A minibinder for a Spirosoma DUF4160 protein

The surface we are looking at has two parts: a stretch of strand and loop near the target's N terminus, rich in hydrophobic side chains, and a more polar helical face beside it. It belongs to a DUF4160 domain-containing protein from an unclassified Spirosoma, and a 76-residue minibinder covers it with a helix, strands and loops. Nothing here is measured: structures and binding effects alike are computational predictions.

The target sequence: MPTYFILSAWRYFARSYDLVYEPCHVHAQKGSRKLCKYWVFADGTIELADSKGLTKRELSTISAVISQEIETIKEAYESYCRQNRIAINYKTRRTIR

The starting binder: SIIYKYTAKSDFDMAKQISKMRKENGFTPISPEIEEQKSSIVVIFGKRKDGTILKVIIDKKDYSKFTIEIVPPSEQ

Structure prediction before any mutation:
């Protein structure tokens, strides 16, 4: 399971099984009770996919950290994909109608 | 090596200080290398063309405490 980085008590990572079938994403986890997932768009912006056990303030802080480190995350994701022969795929923004 | 010691006000502050140090010293993003030790977490967060690395050491007893170390190849 590729860990992008650890900052403070939070682990930022992707699940390797999920990367075969899903676009680039980042989980952030603290302990066993606090977990969230963000999608990464091709333009480097992010969107919350799911969360459990987190406050609004915690999610805002996590979002800011991921956005600050987005180039680190993209490099780690792409390196992992190259090493494992996984197609590099970023989430695409929805067309607004 | 050059050693800087910090206390972060928040997780975002830690990320900001690391990013600033990378930019000021010419480091580019890399896939981080992470080693979890008994009392610390060591993360290599940057590398530049001359082989110098940016190493971050996080204290597991107080996650707000971290050290940034700039390590030339001769000390690696």

At each step, a script makes substitutions in the best binder so far, the parent, and we compare the variant with it.

We begin with Met14→Ala in the binder's first helix, where methionine rests against the target's Leu7. The variant underperforms in silico. It has no reliable docked position, perhaps because a methyl group cannot cover the leucine.

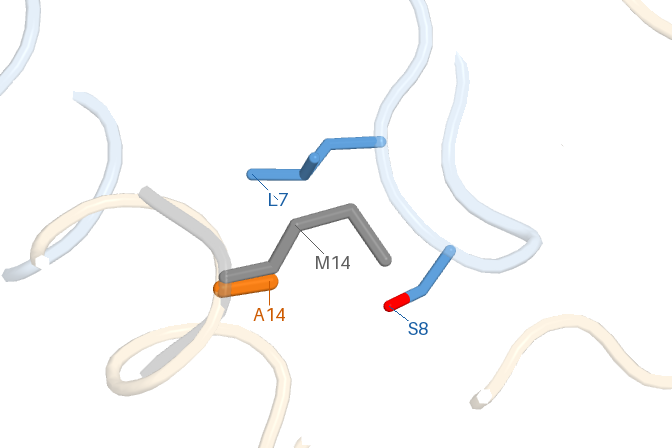
Met14→Ala near target Leu7 and Ser8, with the old side chain gray, the new one orange and target residues blue. Throughout, dashed lines are the polar contacts of just the one model drawn; some don't hold up in repeat predictions, and the text doesn't count them.

Along the same helix comes Ser19→Asn. The serine lies against target Gln68 and hydrogen-bonds to it. The calculation disfavors the change. No convincing complex emerges; asparagine can also form hydrogen bonds, but may be too large here.

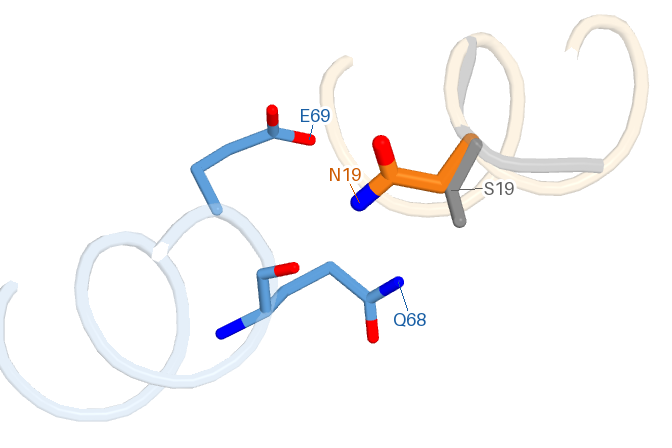
Ser19→Asn, overlaid on the parent's pose, near target Gln68 and Glu69.

Val42→Ile alters a residue in the binder's third strand that has no stable target contact. This variant is predicted to bind more tightly and becomes the parent. Isoleucine makes no lasting contact either, so the interface does not explain the gain.

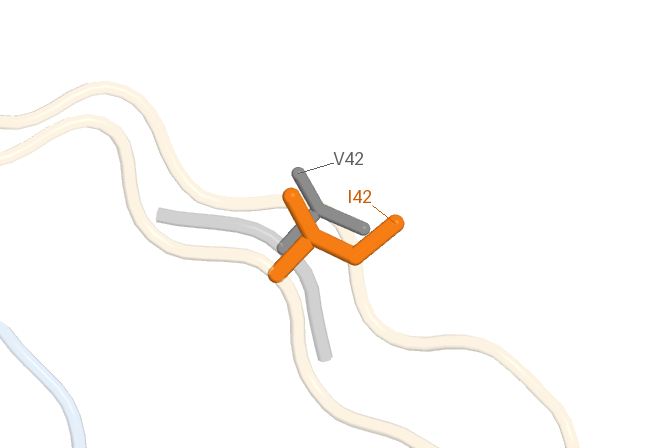
Val42→Ile, with no target residue near enough to draw.

Back in the helix, Phe12→Val replaces a ring lying across target Ala64, Val65 and Gln68. It outperforms the parent in silico by a wide margin, and we keep it. Valine sits against target Thr61 and Ala64, while target Leu7 gains binder Asp11 as a neighbor and loses binder Phe45. A smaller hydrophobic group probably lets the two helices fit together more comfortably.

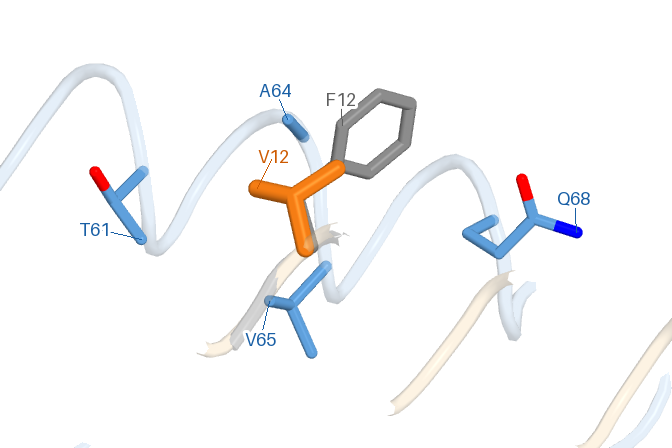
Phe12→Val beside target Thr61, Ala64, Val65 and Gln68.

Met14→Tyr returns to the methionine on target Leu7. Predicted binding is much weaker. Tyrosine still reaches Leu7, and binder Ile58 picks up target Ile6, but binder Val12 loses target Thr61. Taken with the alanine result, this suggests a need for methionine's combination of length and flexibility.

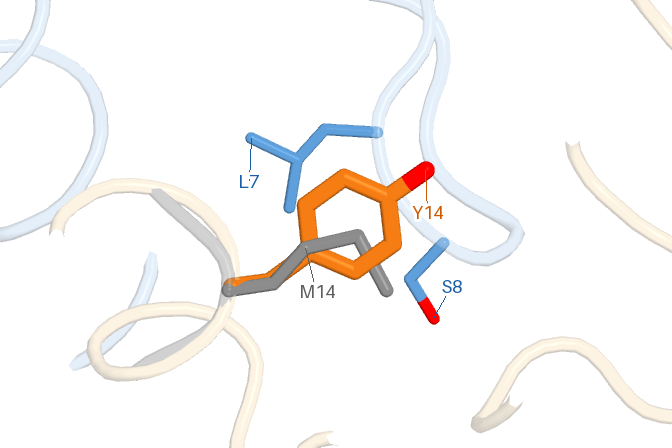
Met14→Tyr beside target Leu7 and Ser8.

Next is Phe45→Gln, in the third strand, where the ring meets target Phe5. The calculation strongly disfavors it. Glutamine only grazes Phe5, and the binder's helix rearranges its contacts: Val12 trades target Thr61 for a backbone hydrogen bond to Gln68, Ala15 trades target Gln68 for Leu7 and Glu69, and Asp11 loses target Leu7. A polar amide is probably a poor replacement for ring-to-ring packing.

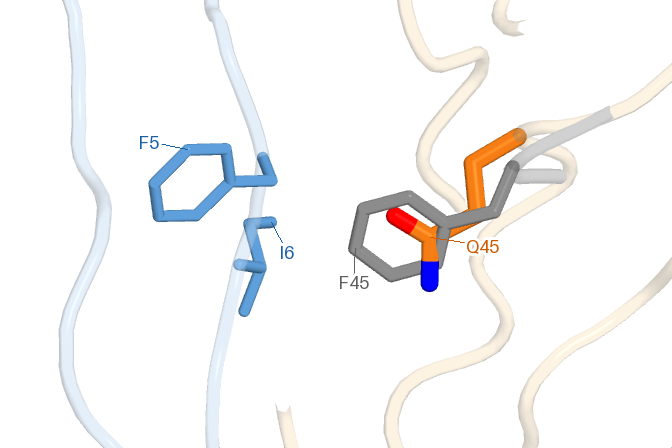
Phe45→Gln near target Phe5 and Ile6, with the parent overlaid on the new pose.

The next step combines Ile34→Lys, Glu36→Gln and Phe45→Leu. In the second strand, Ile34 covers target Thr3, Phe5 and Ile6, while Glu36 touches target Ile6 and forms a salt bridge with Arg11; Phe45 meets target Phe5. The combination badly underperforms in silico. Its placement is uncertain, and we cannot separate the effects of adding charge on a hydrophobic patch, neutralizing an acid and removing a ring.

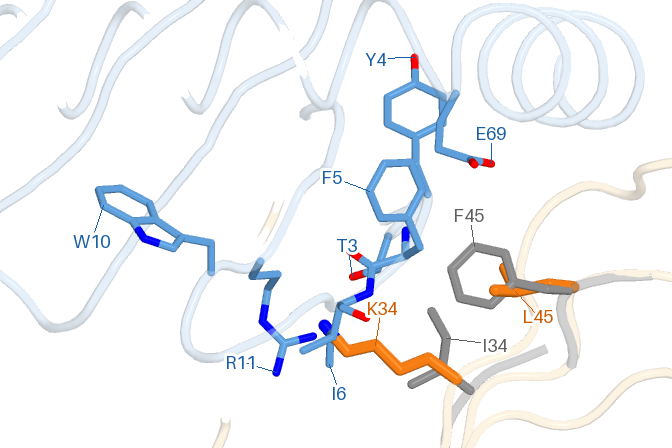
Ile34→Lys and Phe45→Leu, overlaid on the parent's pose, near target residues including Thr3, Phe5 and Ile6.

Arg22→Met changes the helix residue that forms a salt bridge with target Glu69. The variant is predicted to bind far more weakly. It finds no dependable pose. Methionine is long but neutral, so the missing positive charge is the likely cause.

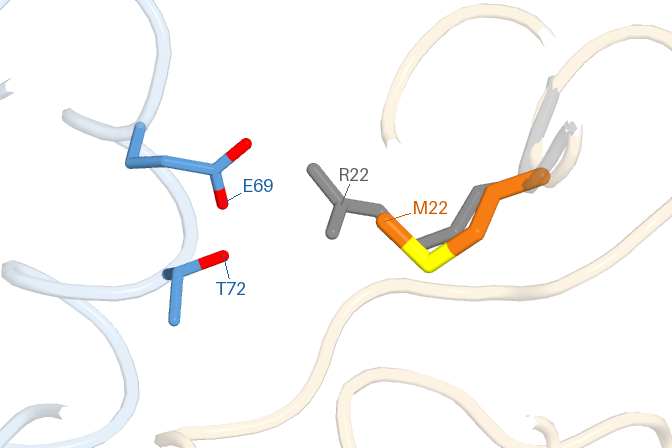
Arg22→Met, overlaid on the parent's pose, near target Glu69 and Thr72.

Now take Ser19→Thr, Ser31→Glu and Pro32→Leu together. Ser19 hydrogen-bonds to target Gln68; in the following loop, Ser31 touches target Ala76, and Pro32 nestles against target Tyr4, Phe5 and Thr72. The set is heavily disfavored by the calculation. Docking becomes unreliable. All three side chains grow, so crowding is plausible, as is a loop loosened by losing proline.

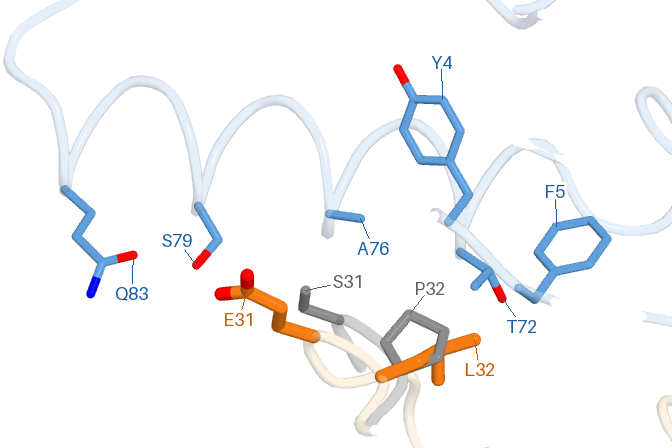
Pro32→Leu and Ser31→Glu, overlaid on the parent's pose, near target residues including Tyr4, Phe5, Thr72 and Ala76.

Ile34→Val and Val43→Ala shorten two strand residues. The first covers target Thr3, Phe5 and Ile6, and the second just brushes Phe5 and Ile6. In silico, the pair falls far below the parent. The model cannot place it with confidence, possibly because too little bulk remains over the target's strand, though neither substitution is tested alone.

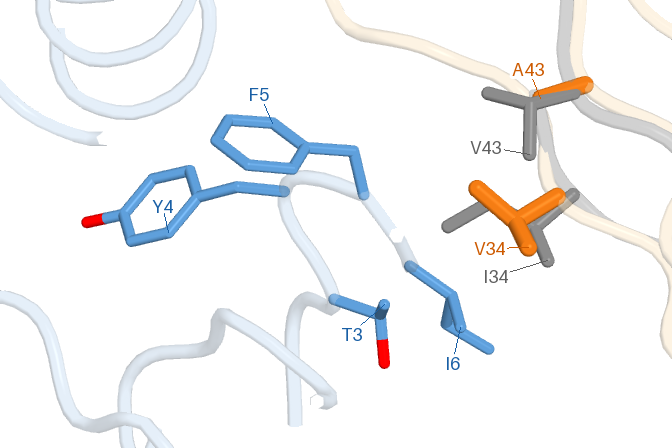
Ile34→Val and Val43→Ala near target Thr3, Tyr4, Phe5 and Ile6.

With Glu36→Asp and Tyr63→Ala, we change the acid that meets target Ile6 and Arg11, and a loop residue lying over target Ser8 and Ala9. Much weaker binding is predicted. Aspartate holds no stable contact, alanine retains only Ser8, and binder Asp11 loses target Leu7. Both replacements appear too short, and either could account for the decline.

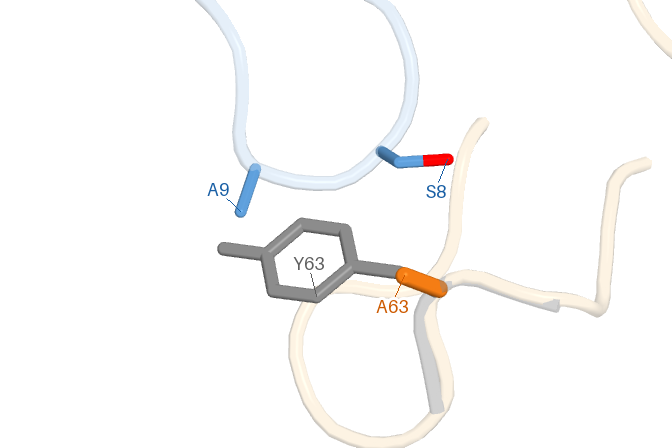
Tyr63→Ala beside target Ser8 and Ala9.

Tyr6→Met, Lys38→Asp and Ile41→Val come next. Tyr6, in the binder's first strand, and Lys38, in a loop, make no persistent target contact; Ile41, in the third strand, leans on target Ile6. The calculation favors this trio, and all three are carried forward. Valine keeps the Ile6 contact and the other two gain none, leaving the improvement unexplained.

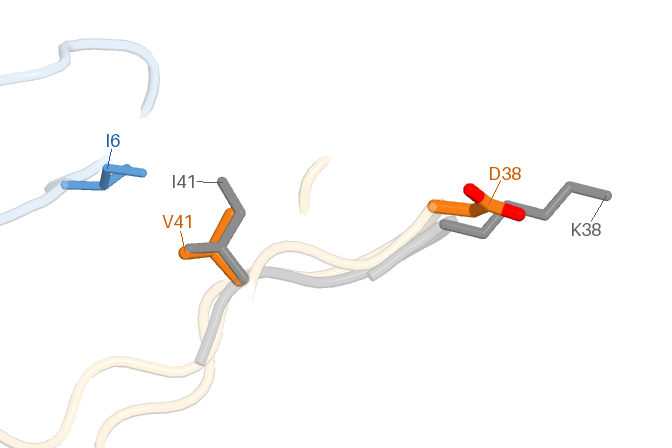
Ile41→Val and Lys38→Asp, with target Ile6.

Lys23→Glu and Val43→Thr pair a helix position lacking regular target contact with the valine that skims target Phe5 and Ile6. The variant outperforms the parent in silico and replaces it. Neither new residue stays in touch with the target, and binder Asp11, Pro32 and Ile34 lose target Leu7, Phe5 and Ile6, respectively. The contacts offer no reason for this result.

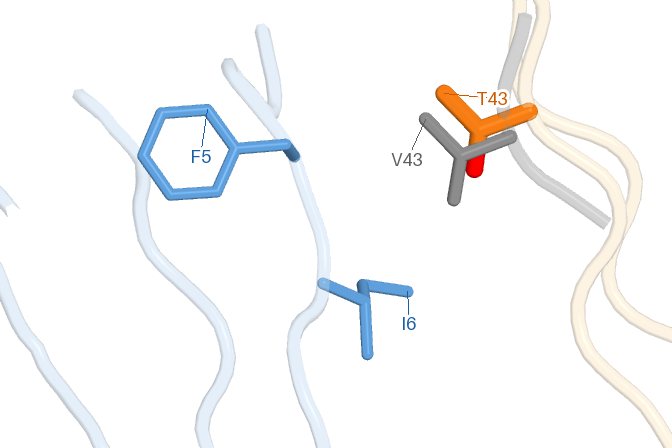
Val43→Thr near target Phe5 and Ile6.

Ile30→Lys changes a loop residue in only glancing contact with target Thr72 and Glu75. Predicted binding weakens sharply. Lysine grazes the same two residues and makes no salt bridge with the glutamate. Isoleucine may support the binder's own loop, but the interface does not tell us.

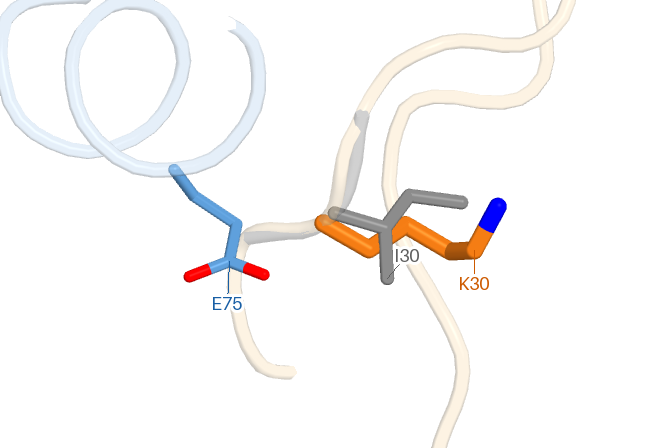
Ile30→Lys near target Glu75.

Asp11→Tyr, Arg22→Lys and Phe45→Trp alter the residues that, respectively, hydrogen-bond to target Ser8, pair with target Glu69 and meet target Phe5. The calculation disfavors them by a large margin. No trustworthy pose results. Lysine keeps the charge with less reach, and the two larger aromatics may crowd the interface; any of these could be responsible.

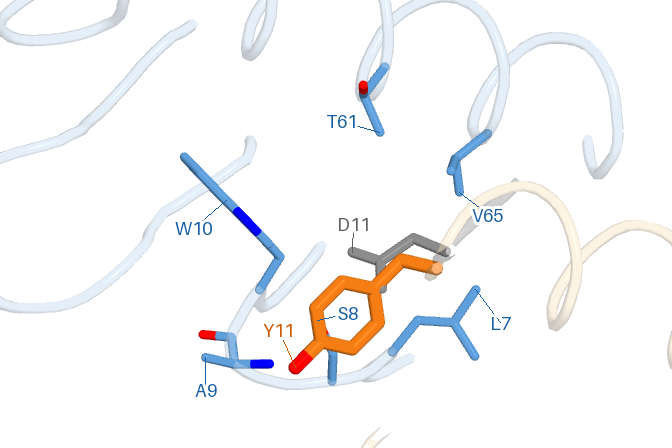
Asp11→Tyr, overlaid on the parent's pose, near target residues including Leu7, Ser8 and Trp10.

Val41→Ile and Tyr63→Phe involve the valine on target Ile6 and the tyrosine over target Ser8 and Ala9. Predicted binding is essentially unchanged, and the parent stays. Both positions keep their partners, although binder Met14 loses target Leu7. The tyrosine's hydroxyl seems dispensable, and position 41 appears to accept either branched residue.

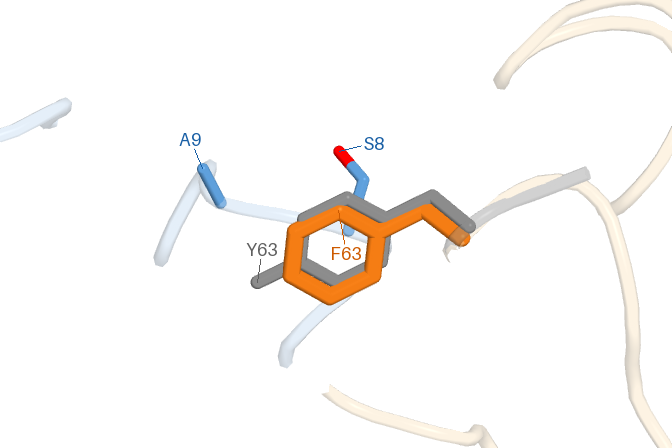
Tyr63→Phe beside target Ser8 and Ala9.

Consider Asp11→Glu, Ile30→Met and Phase-neighboring Phe45→His. Asp11 hydrogen-bonds to target Ser8, Ile30 lightly touches target Thr72 and Glu75, and Phe45 rests on target Phe5. This variant greatly underperforms in silico. Its binding position is unresolved. A longer acid might misalign the hydrogen bond, and a polar ring might suit Phe5 poorly, but the effects are entangled.

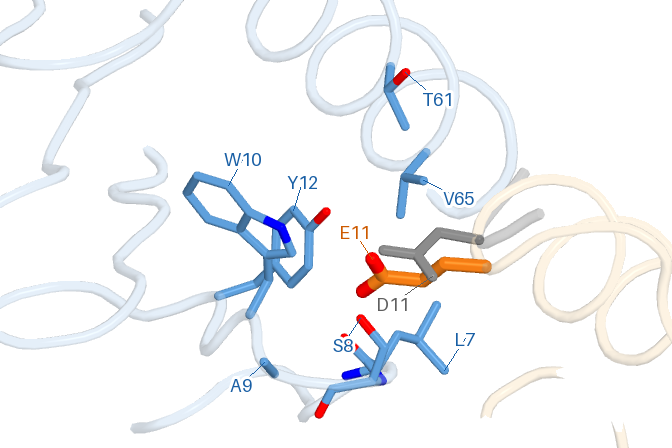
Asp11→Glu, overlaid on the parent's pose, near target residues including Leu7, Ser8 and Trp10.

Ala15→Lys and Phe45→Val change a helix residue tucked against target Gln68 and, again, the partner of target Phe5. Together they are predicted to bind much more weakly. The complex cannot be modelled with confidence. Lysine may not fit between the helices, valine may not reach Phe5, or both.

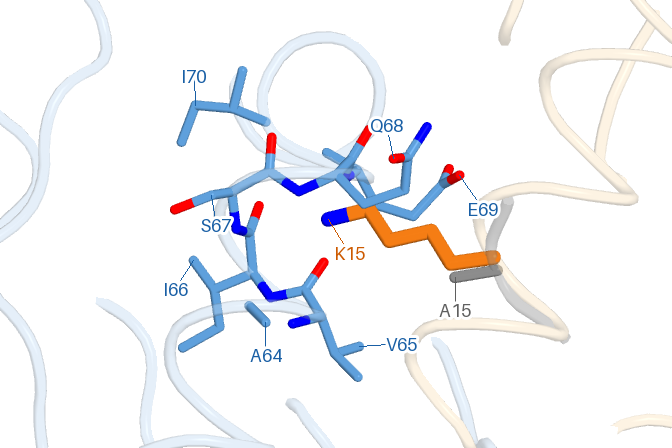
Ala15→Lys, overlaid on the parent's pose, near target residues including Val65, Gln68 and Glu69.

The best design overall therefore carries Tyr6→Met, Phe12→Val, Lys23→Glu, Lys38→Asp, Ile41→Val, Val42→Ile and Val43→Thr. It far outperforms the starting binder in silico, and its interface is predicted with confidence.

Its sequence: SIIYKMTAKSDVDMAKQISKMREENGFTPISPEIEEQDSSVITIFGKRKDGTILKVIIDKKDYSKFTIEIVPPSEQ

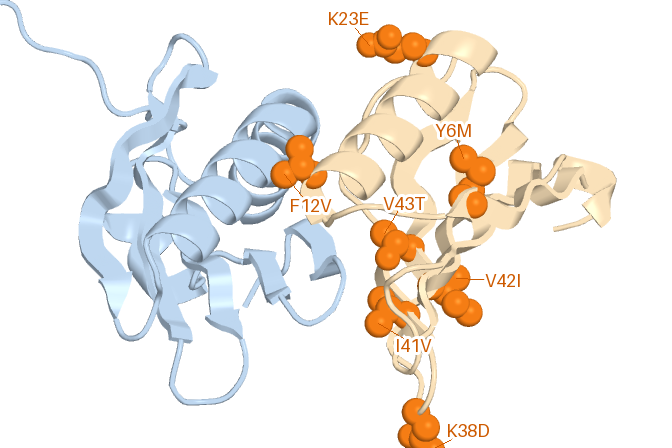
The final complex, with the target pale blue, the binder pale orange and side chains that differ from the start as orange spheres.

So what does this target want? Against its helical face, the predictions favor compact binder residues, with valine at 12 and serine at 19, and an arginine at 22 to pair with target Glu69. Against its N-terminal stretch, they favor methionine at 14 for target Leu7 and phenylalanine at 45 for target Phe5. Isoleucine at 30 is also preferred to lysine, despite its marginal contact.

Evidence from combined substitutions is less direct, but supports keeping binder Asp11, Ala15, Ser31, Pro32, Ile34 and a full-length Glu36 for target Arg11, with valine or isoleucine at 41 and an aromatic ring at 63. The calculations argue against bulky residues facing the target's helix, polar replacements over its Phe5, and neutralizing or shortening the binder's salt-bridging side chains.